The binder covered a surface made of two helices and an exposed strand on its target, a ribbon-helix-helix domain-containing protein from Bacillaceae. All structures and outcomes here were computed predictions, untested by experiment.

Target sequence: MYLEERDFRSISKRCEELIQNKSPFISILIDIDNYHETSKIENNERIKLIKDFFNKNLSVNMEYLGKDEFYSIDTNLKLESIASELFNLKLKLPNELMDSFCASIIEYPQNGKDSIEIIRLLEESIYQGKQEGKNKIVFAHDAKMKLKSNYYSLTQLERLNDLSKMIGRTESSLLREALDNLFRKYYD

Starting minibinder, 66 residues: MDEESKFYLKKFKKMFKNNMRLAVKAAEKGDDEGAARYEKMAIKALRMMRKISADDPYLIIDLSDD

Computed backbone of the complex, before any changes:
């Protein structure tokens, strides 16, 4: 069923479980290029057909995230193998469903420390692939960080500090998550 | 990334794409053993690209045919 918003709760929970068990994995995010411009198939049917196409042609189980995005987590396959499968997939694309896609891939624990960072790195990698002209496979590495200073209300800072203590996460991590959620809200 | 690394990264990207294309052509002819050899070479090229670019925030591979 087509969803107007992406839901990251399932992927986050699965990543958290694997990280708690110190289990290595790869995680893949696929985003359909120009989704609304490349087909007239009704959205619910289109998503079903795309998911079936991915699952028939890839060695991983792709699940629907929402909008035009699909994700997978796999503990058995190597990153290079799935990258080769994704490259071959381009040669098999059904024209009625899509013209191209961007995919991002990340390895845990080589890249990313927690589920929030892993999902952010996957999304940022998709963004970079689209900025580079779409139709890309992008391997996420460690994010390059830059300082950005800003003013907040005293109440905002108090609530941020209280939340940080309550859930055991740094204020910086929480602020970065807030930006991620803001982007998801407006760039959906 | 220095100029030498940029040169080898570009070279391995071309090697990856070329070997993937050869793997497809071999598979179309029914040469599954040749297709597997080309795919293994493509995977080795990708591993080299990842090593060369390890300090960059991303490694990007173009899926286009050119």
């Amino acid at each position: 069923m087509y969803l107007e918003e992406r839901d990251f709760r399932s992927i986050s929970k699965r990543c958290e479980e694997l990280i708690q068990n110190k289990s290595p994995f790869i995680s893949i995010l696929i985003d359909i290029d120009n989704y609304h411009e490349t087909s007239k198939i009704e959205n619910n049917e289109r998503i079903k057909l795309i998911k079936d196409f991915f699952n028939k042609n890839l060695s991983v189980n792709m699940e629907y995230l929402g909008k035009d995005e699909f994700y997978s987590i796999d503990t058995n396959l190597k990153l290079e193998s799935i990258a080769s499968e994704l490259f071959n997939l381009k040669l098999k694309l059904p024209n009625e469903l899509m013209d191209s896609f961007c995919a991002s891939i990340i390895e845990y624990p080589q890249n990313g420390k927690d589920s929030i960072e892993i999902i952010r790195l996957l999304e940022e990698s998709i963004y970079q692939g689209k900025q580079e002209g779409k139709n890309k496979i992008v391997f996420a590495h460690d994010a390059k960080m830059k300082l950005k200073s800003n003013y907040y209300s005293l109440t905002q800072l108090e609530r941020l500090n209280d939340l940080s203590k309550m859930i055991g996460r740094t204020e910086s991590s929480l602020l970065r998550e807030a930006l991620d959620n803001l982007f998801r809200k407006y760039y959906d | 990334m220095d100029e030498e690394s940029k040169f080898y990264l570009k070279k391995f990207k071309k090697m990856f794409k070329n070997n993937m294309r050869l793997a497809v052509k071999a598979a179309e002819k029914g040469d599954d053993e040749g297709a597997a050899r080309y795919e293994k070479m493509a995977i080795k090229a990708l591993r080299m690209m990842r090593k060369i670019s390890a300090d960059d925030p991303y490694l990007i591979i173009d899926l286009s045919d050119d």

The binder's first helix laid F16, K17, M20 and V24 against target S84, F87 and L91, and its second faced target E80. Its strand, residues 58 to 62, paired with target I137 and F139, followed by L63 in a loop. Each trial edited the template, meaning the best design so far.

## Trial 1: V24L/S64D

V24L/S64D was predicted to be tolerated, leaving the template unchanged. Leucine touched target L91 just as valine had. In the terminal loop, S64 had only grazed target N135, whereas D64 made a backbone hydrogen bond to target K90, without evident benefit.

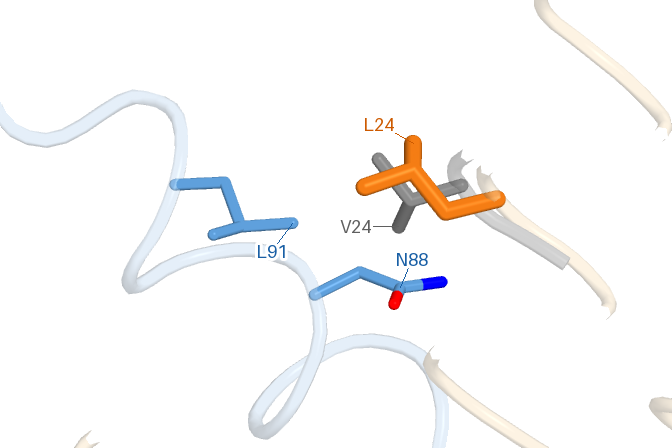
V24L, with the old side chain gray, the new one orange and target N88 and L91 blue. Throughout, dashed lines are the polar contacts of just the one model drawn; the discussion ignores those that don't recur across predictions.

## Trial 2: F16T/D62Y

F16T/D62Y ranked far worse. The small threonine lost phenylalanine's contact with target F87, while tyrosine exchanged a salt bridge to target K136 for packing against I137. Losing either the aromatic contact or the charge pair could explain the drop.

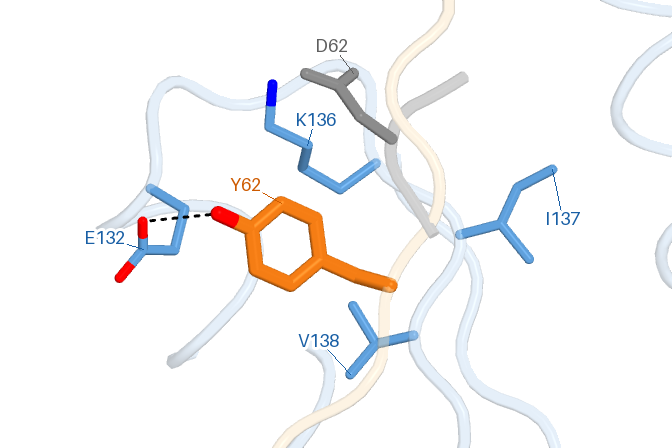
D62Y near target K136 and I137, with the old binder overlaid on the new pose.

## Trial 3: Y58L/I61H

The calculation strongly disfavored Y58L/I61H. Y58 had lain across target E124, S125, Q128 and V138, but leucine merely brushed Q128. H61 lost isoleucine's backbone pairing with target I137 and its packing against F139, and the binder's hydrogen bonds to target H141 vanished. Together, the edits probably loosened the strand.

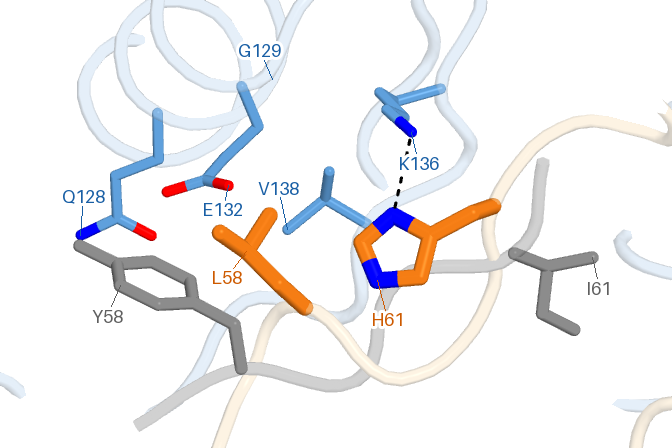
Y58L/I61H near target Q128, K136 and V138, with the old binder overlaid on the new pose.

## Trial 4: Y58N/L63K

Y58N/L63K was predicted to impair binding. L63 had nestled among target F87, K90, F101 and I137, pairing its backbone with N135. Lysine instead lay against target K90 and L91 and bonded to the backbone of K90 and L93, plausibly because its charge suited the greasy pocket poorly. N58 hydrogen-bonded to target Q128 but gave up E124 and S125, so it may have shared the cost.

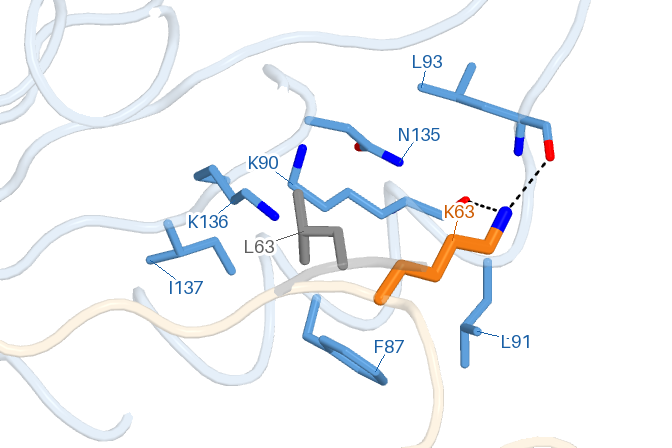
L63K with target F87, K90, L91, L93 and N135.

## Trial 5: Y58H/I60E

With Y58H/I60E, the design was expected to be a weaker binder. Of tyrosine's target partners, histidine kept only Q128, and the preceding binder residues lost their hydrogen bonds to target H141. E60 still touched target K136 and V138, but placed a negative charge beside target E132, where isoleucine had packed.

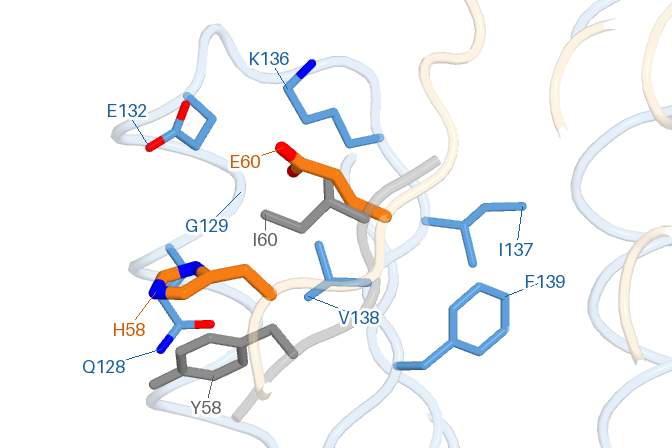
Y58H/I60E with target Q128, E132, K136 and V138.

## Trial 6: V24I/I60E

V24I/I60E ranked level with the template and was not kept. I24 added target N88 to the existing L91 contact. E60 again sat near target E132, but now formed a salt bridge with target K136. This suggested that Y58H was the main liability in trial 5, although V24I or the salt bridge might have compensated here.

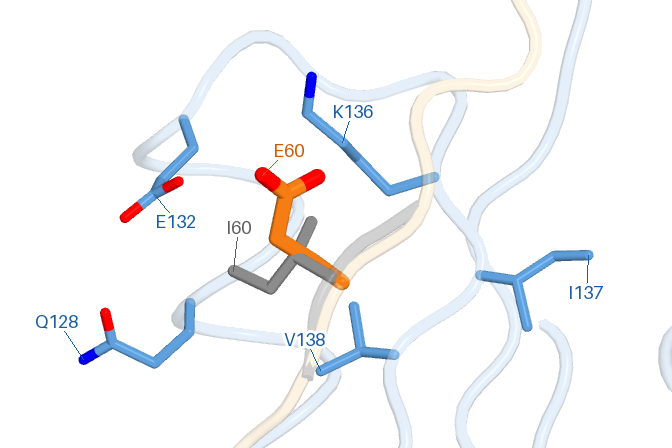
I60E with target E132, K136 and V138.

## Trial 7: L46A/L63M

L46A/L63M was predicted to improve binding and became the template. In the second helix, alanine retained target E80 but no longer reached F139. Methionine preserved all of L63's contacts, and its flexible, nonpolar chain may have fitted the pocket more comfortably. Elsewhere, binder F16 and E39 gained contacts with target S84, and M20 with target N88. Neither edit could be credited alone.

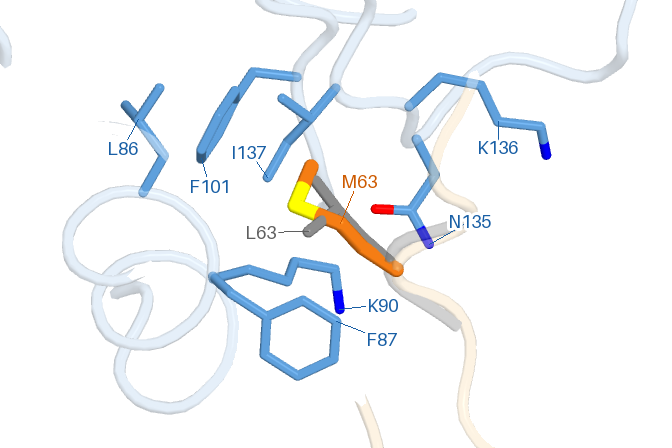
L63M with target F87, K90, F101 and I137.

## Trial 8: M20H/V24N

The calculation was indifferent to M20H/V24N, so the template stayed. Histidine kept methionine's contacts with target S84 and F87, dropped N88 and added a hydrogen bond to S84. Asparagine, like valine, touched target L91. This part of the first helix apparently accepted polar side chains.

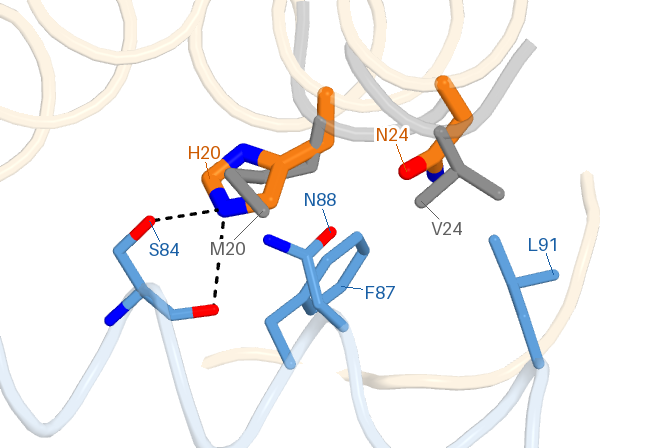
M20H/V24N with target S84, F87, N88 and L91.

## Trial 9: E39D/L59F

E39D/L59F was predicted to be severely damaging. Yet the shorter D39 still hydrogen-bonded to target S84, and the bulkier F59 kept leucine's backbone pairing and packing with target F139. The contacts did not explain this result.

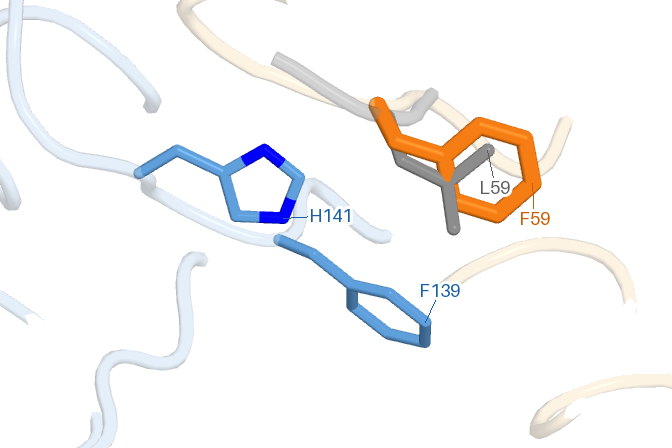
L59F with target F139 and H141.

## Trial 10: E39Y/Y58E

E39Y/Y58E ranked much worse. The binder could not be placed reliably, so its new contacts were unknown. E39 had bonded to target S84, and Y58 had rested on target S125, Q128 and V138. Extra bulk at 39, or an acid near target E124, might have been responsible.

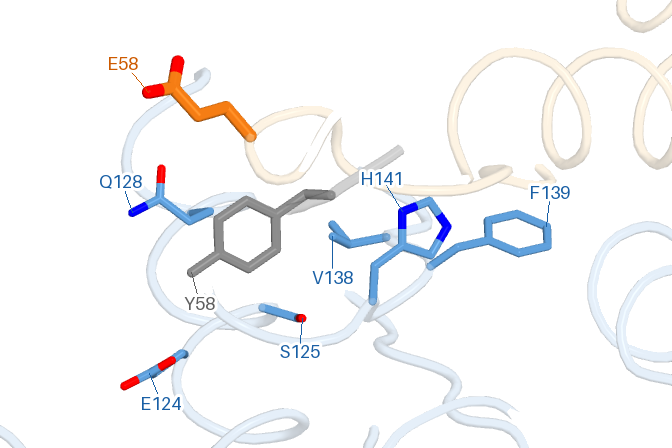
Y58E near target E124, Q128 and V138, with the variant overlaid on the earlier design's pose.

## Trial 11: V24F/Y58F

The calculation favored V24F/Y58F, and both edits entered the template. F24 reached target K92 as well as valine's partner L91. F58 kept tyrosine's contacts and added target E124. A broader nonpolar surface at 24, the loss of the hydroxyl at 58, or both may have helped.

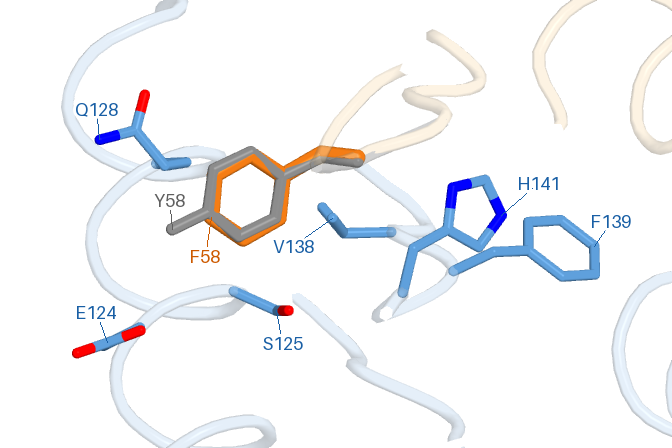
Y58F with target E124, S125, Q128 and V138.

## Trial 12: M20N/F24W

M20N/F24W left predicted binding about the same and was not carried forward. N20 stayed against target S84 and F87, adding hydrogen bonds to S84 and N88. W24 kept target L91 but traded K92 for N88. Binder R21 gained contacts nearby while E39 lost its bond to target S84, so gains and losses may have cancelled.

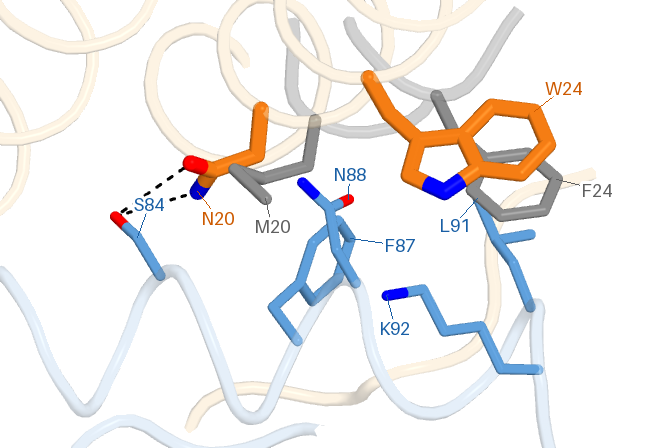
M20N/F24W with target S84, F87, N88, L91 and K92.

## Trial 13: I60E/M63N

I60E/M63N was expected to give a far weaker binder. No trustworthy arrangement of the complex emerged. I60 had covered target E132, K136 and V138, and M63 had occupied the pocket by target F87 and F101. Since I60E had been tolerated in trial 6, the short, polar asparagine seemed the likelier cause.

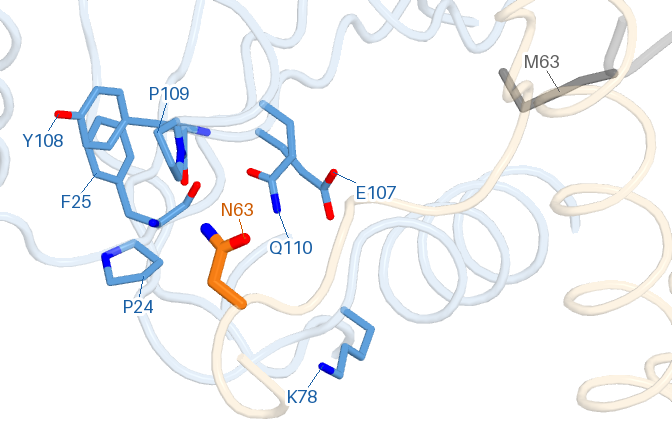
M63N with target P24, F25, E107 and Y108, with the variant overlaid on the earlier design's pose.

## Trial 14: R47Q/F58Q

R47Q/F58Q was predicted to be tolerated, and the template stood. Q47 leaned on target E80 as arginine had. Q58 kept target V138 and replaced the ring's other contacts with packing against target H141 and hydrogen bonds to S125 and the F139 backbone. These may have offset the loss of bonds from binder D56 and P57 to target H141. A ring at 58 thus appeared dispensable.

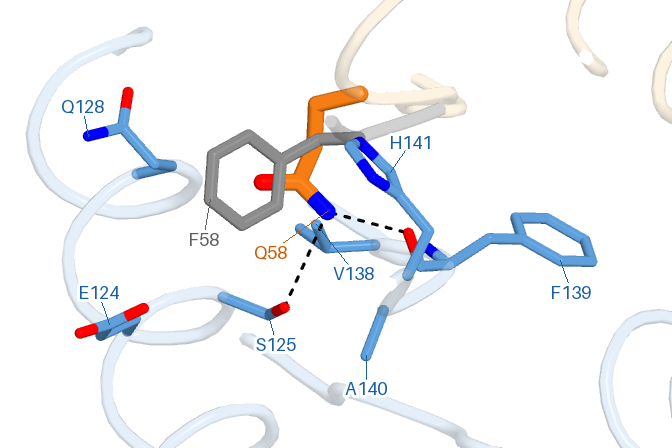
F58Q with target S125, V138, F139 and H141.

## Trial 15: F16Y/D62V

F16Y/D62V was predicted to impair binding greatly, and the binder's position became uncertain. Tyrosine added a hydroxyl to the ring that had met target S84 and F87, while valine removed the charge that had paired with target K136. As in trial 2, these positions changed together, so their effects could not be separated.

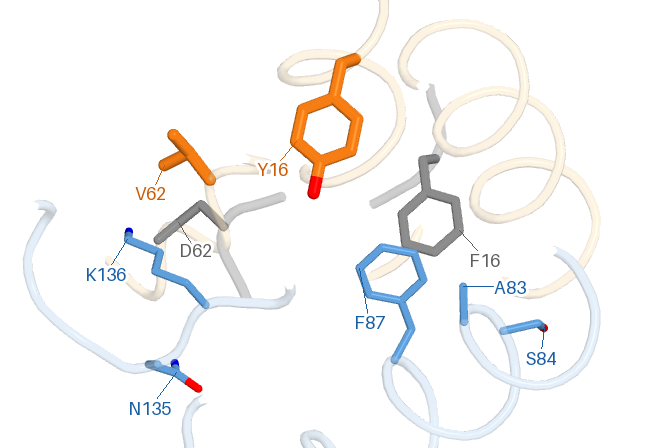
F16Y/D62V near target S84, F87 and K136, with the variant overlaid on the earlier design's pose.

## The final design and the target's preferences

The best design came from trial 11 and carried V24F/L46A/Y58F/L63M. It ranked better than the start, with a confidently modelled interface.

Final sequence: MDEESKFYLKKFKKMFKNNMRLAFKAAEKGDDEGAARYEKMAIKAARMMRKISADDPFLIIDMSDD

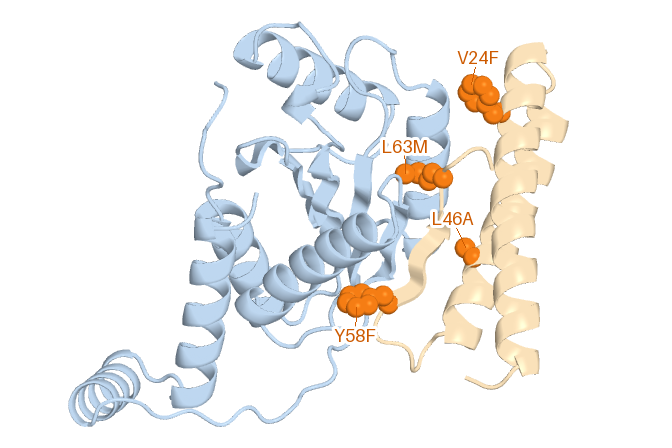
The final complex, with the target pale blue, the binder pale orange and side chains that differ from the start as orange spheres.

The predictions favored a binder strand paired with target I137 and F139 through the aliphatic I61 and L59, followed by methionine or leucine at 63 in the pocket by target F87 and F101. Every well-ranked design also kept F16 for target F87 and D62 for target K136. Binder R50 formed salt bridges with target E80 and E107, though it was never varied. Phenylalanine at both 24 and 58 was favored, but 20 and 24 accepted varied side chains, and glutamine could serve at 58.

The calculation disfavored designs with lysine or asparagine at 63, histidine at 61, joint replacement of F16 and D62, or E39D/L59F. Leucine, asparagine, histidine and glutamate at 58, and tyrosine at 39, also appeared only in poorer designs. Because the edits came in pairs, the predictions argued most firmly against those combinations, and more tentatively against each substitution alone.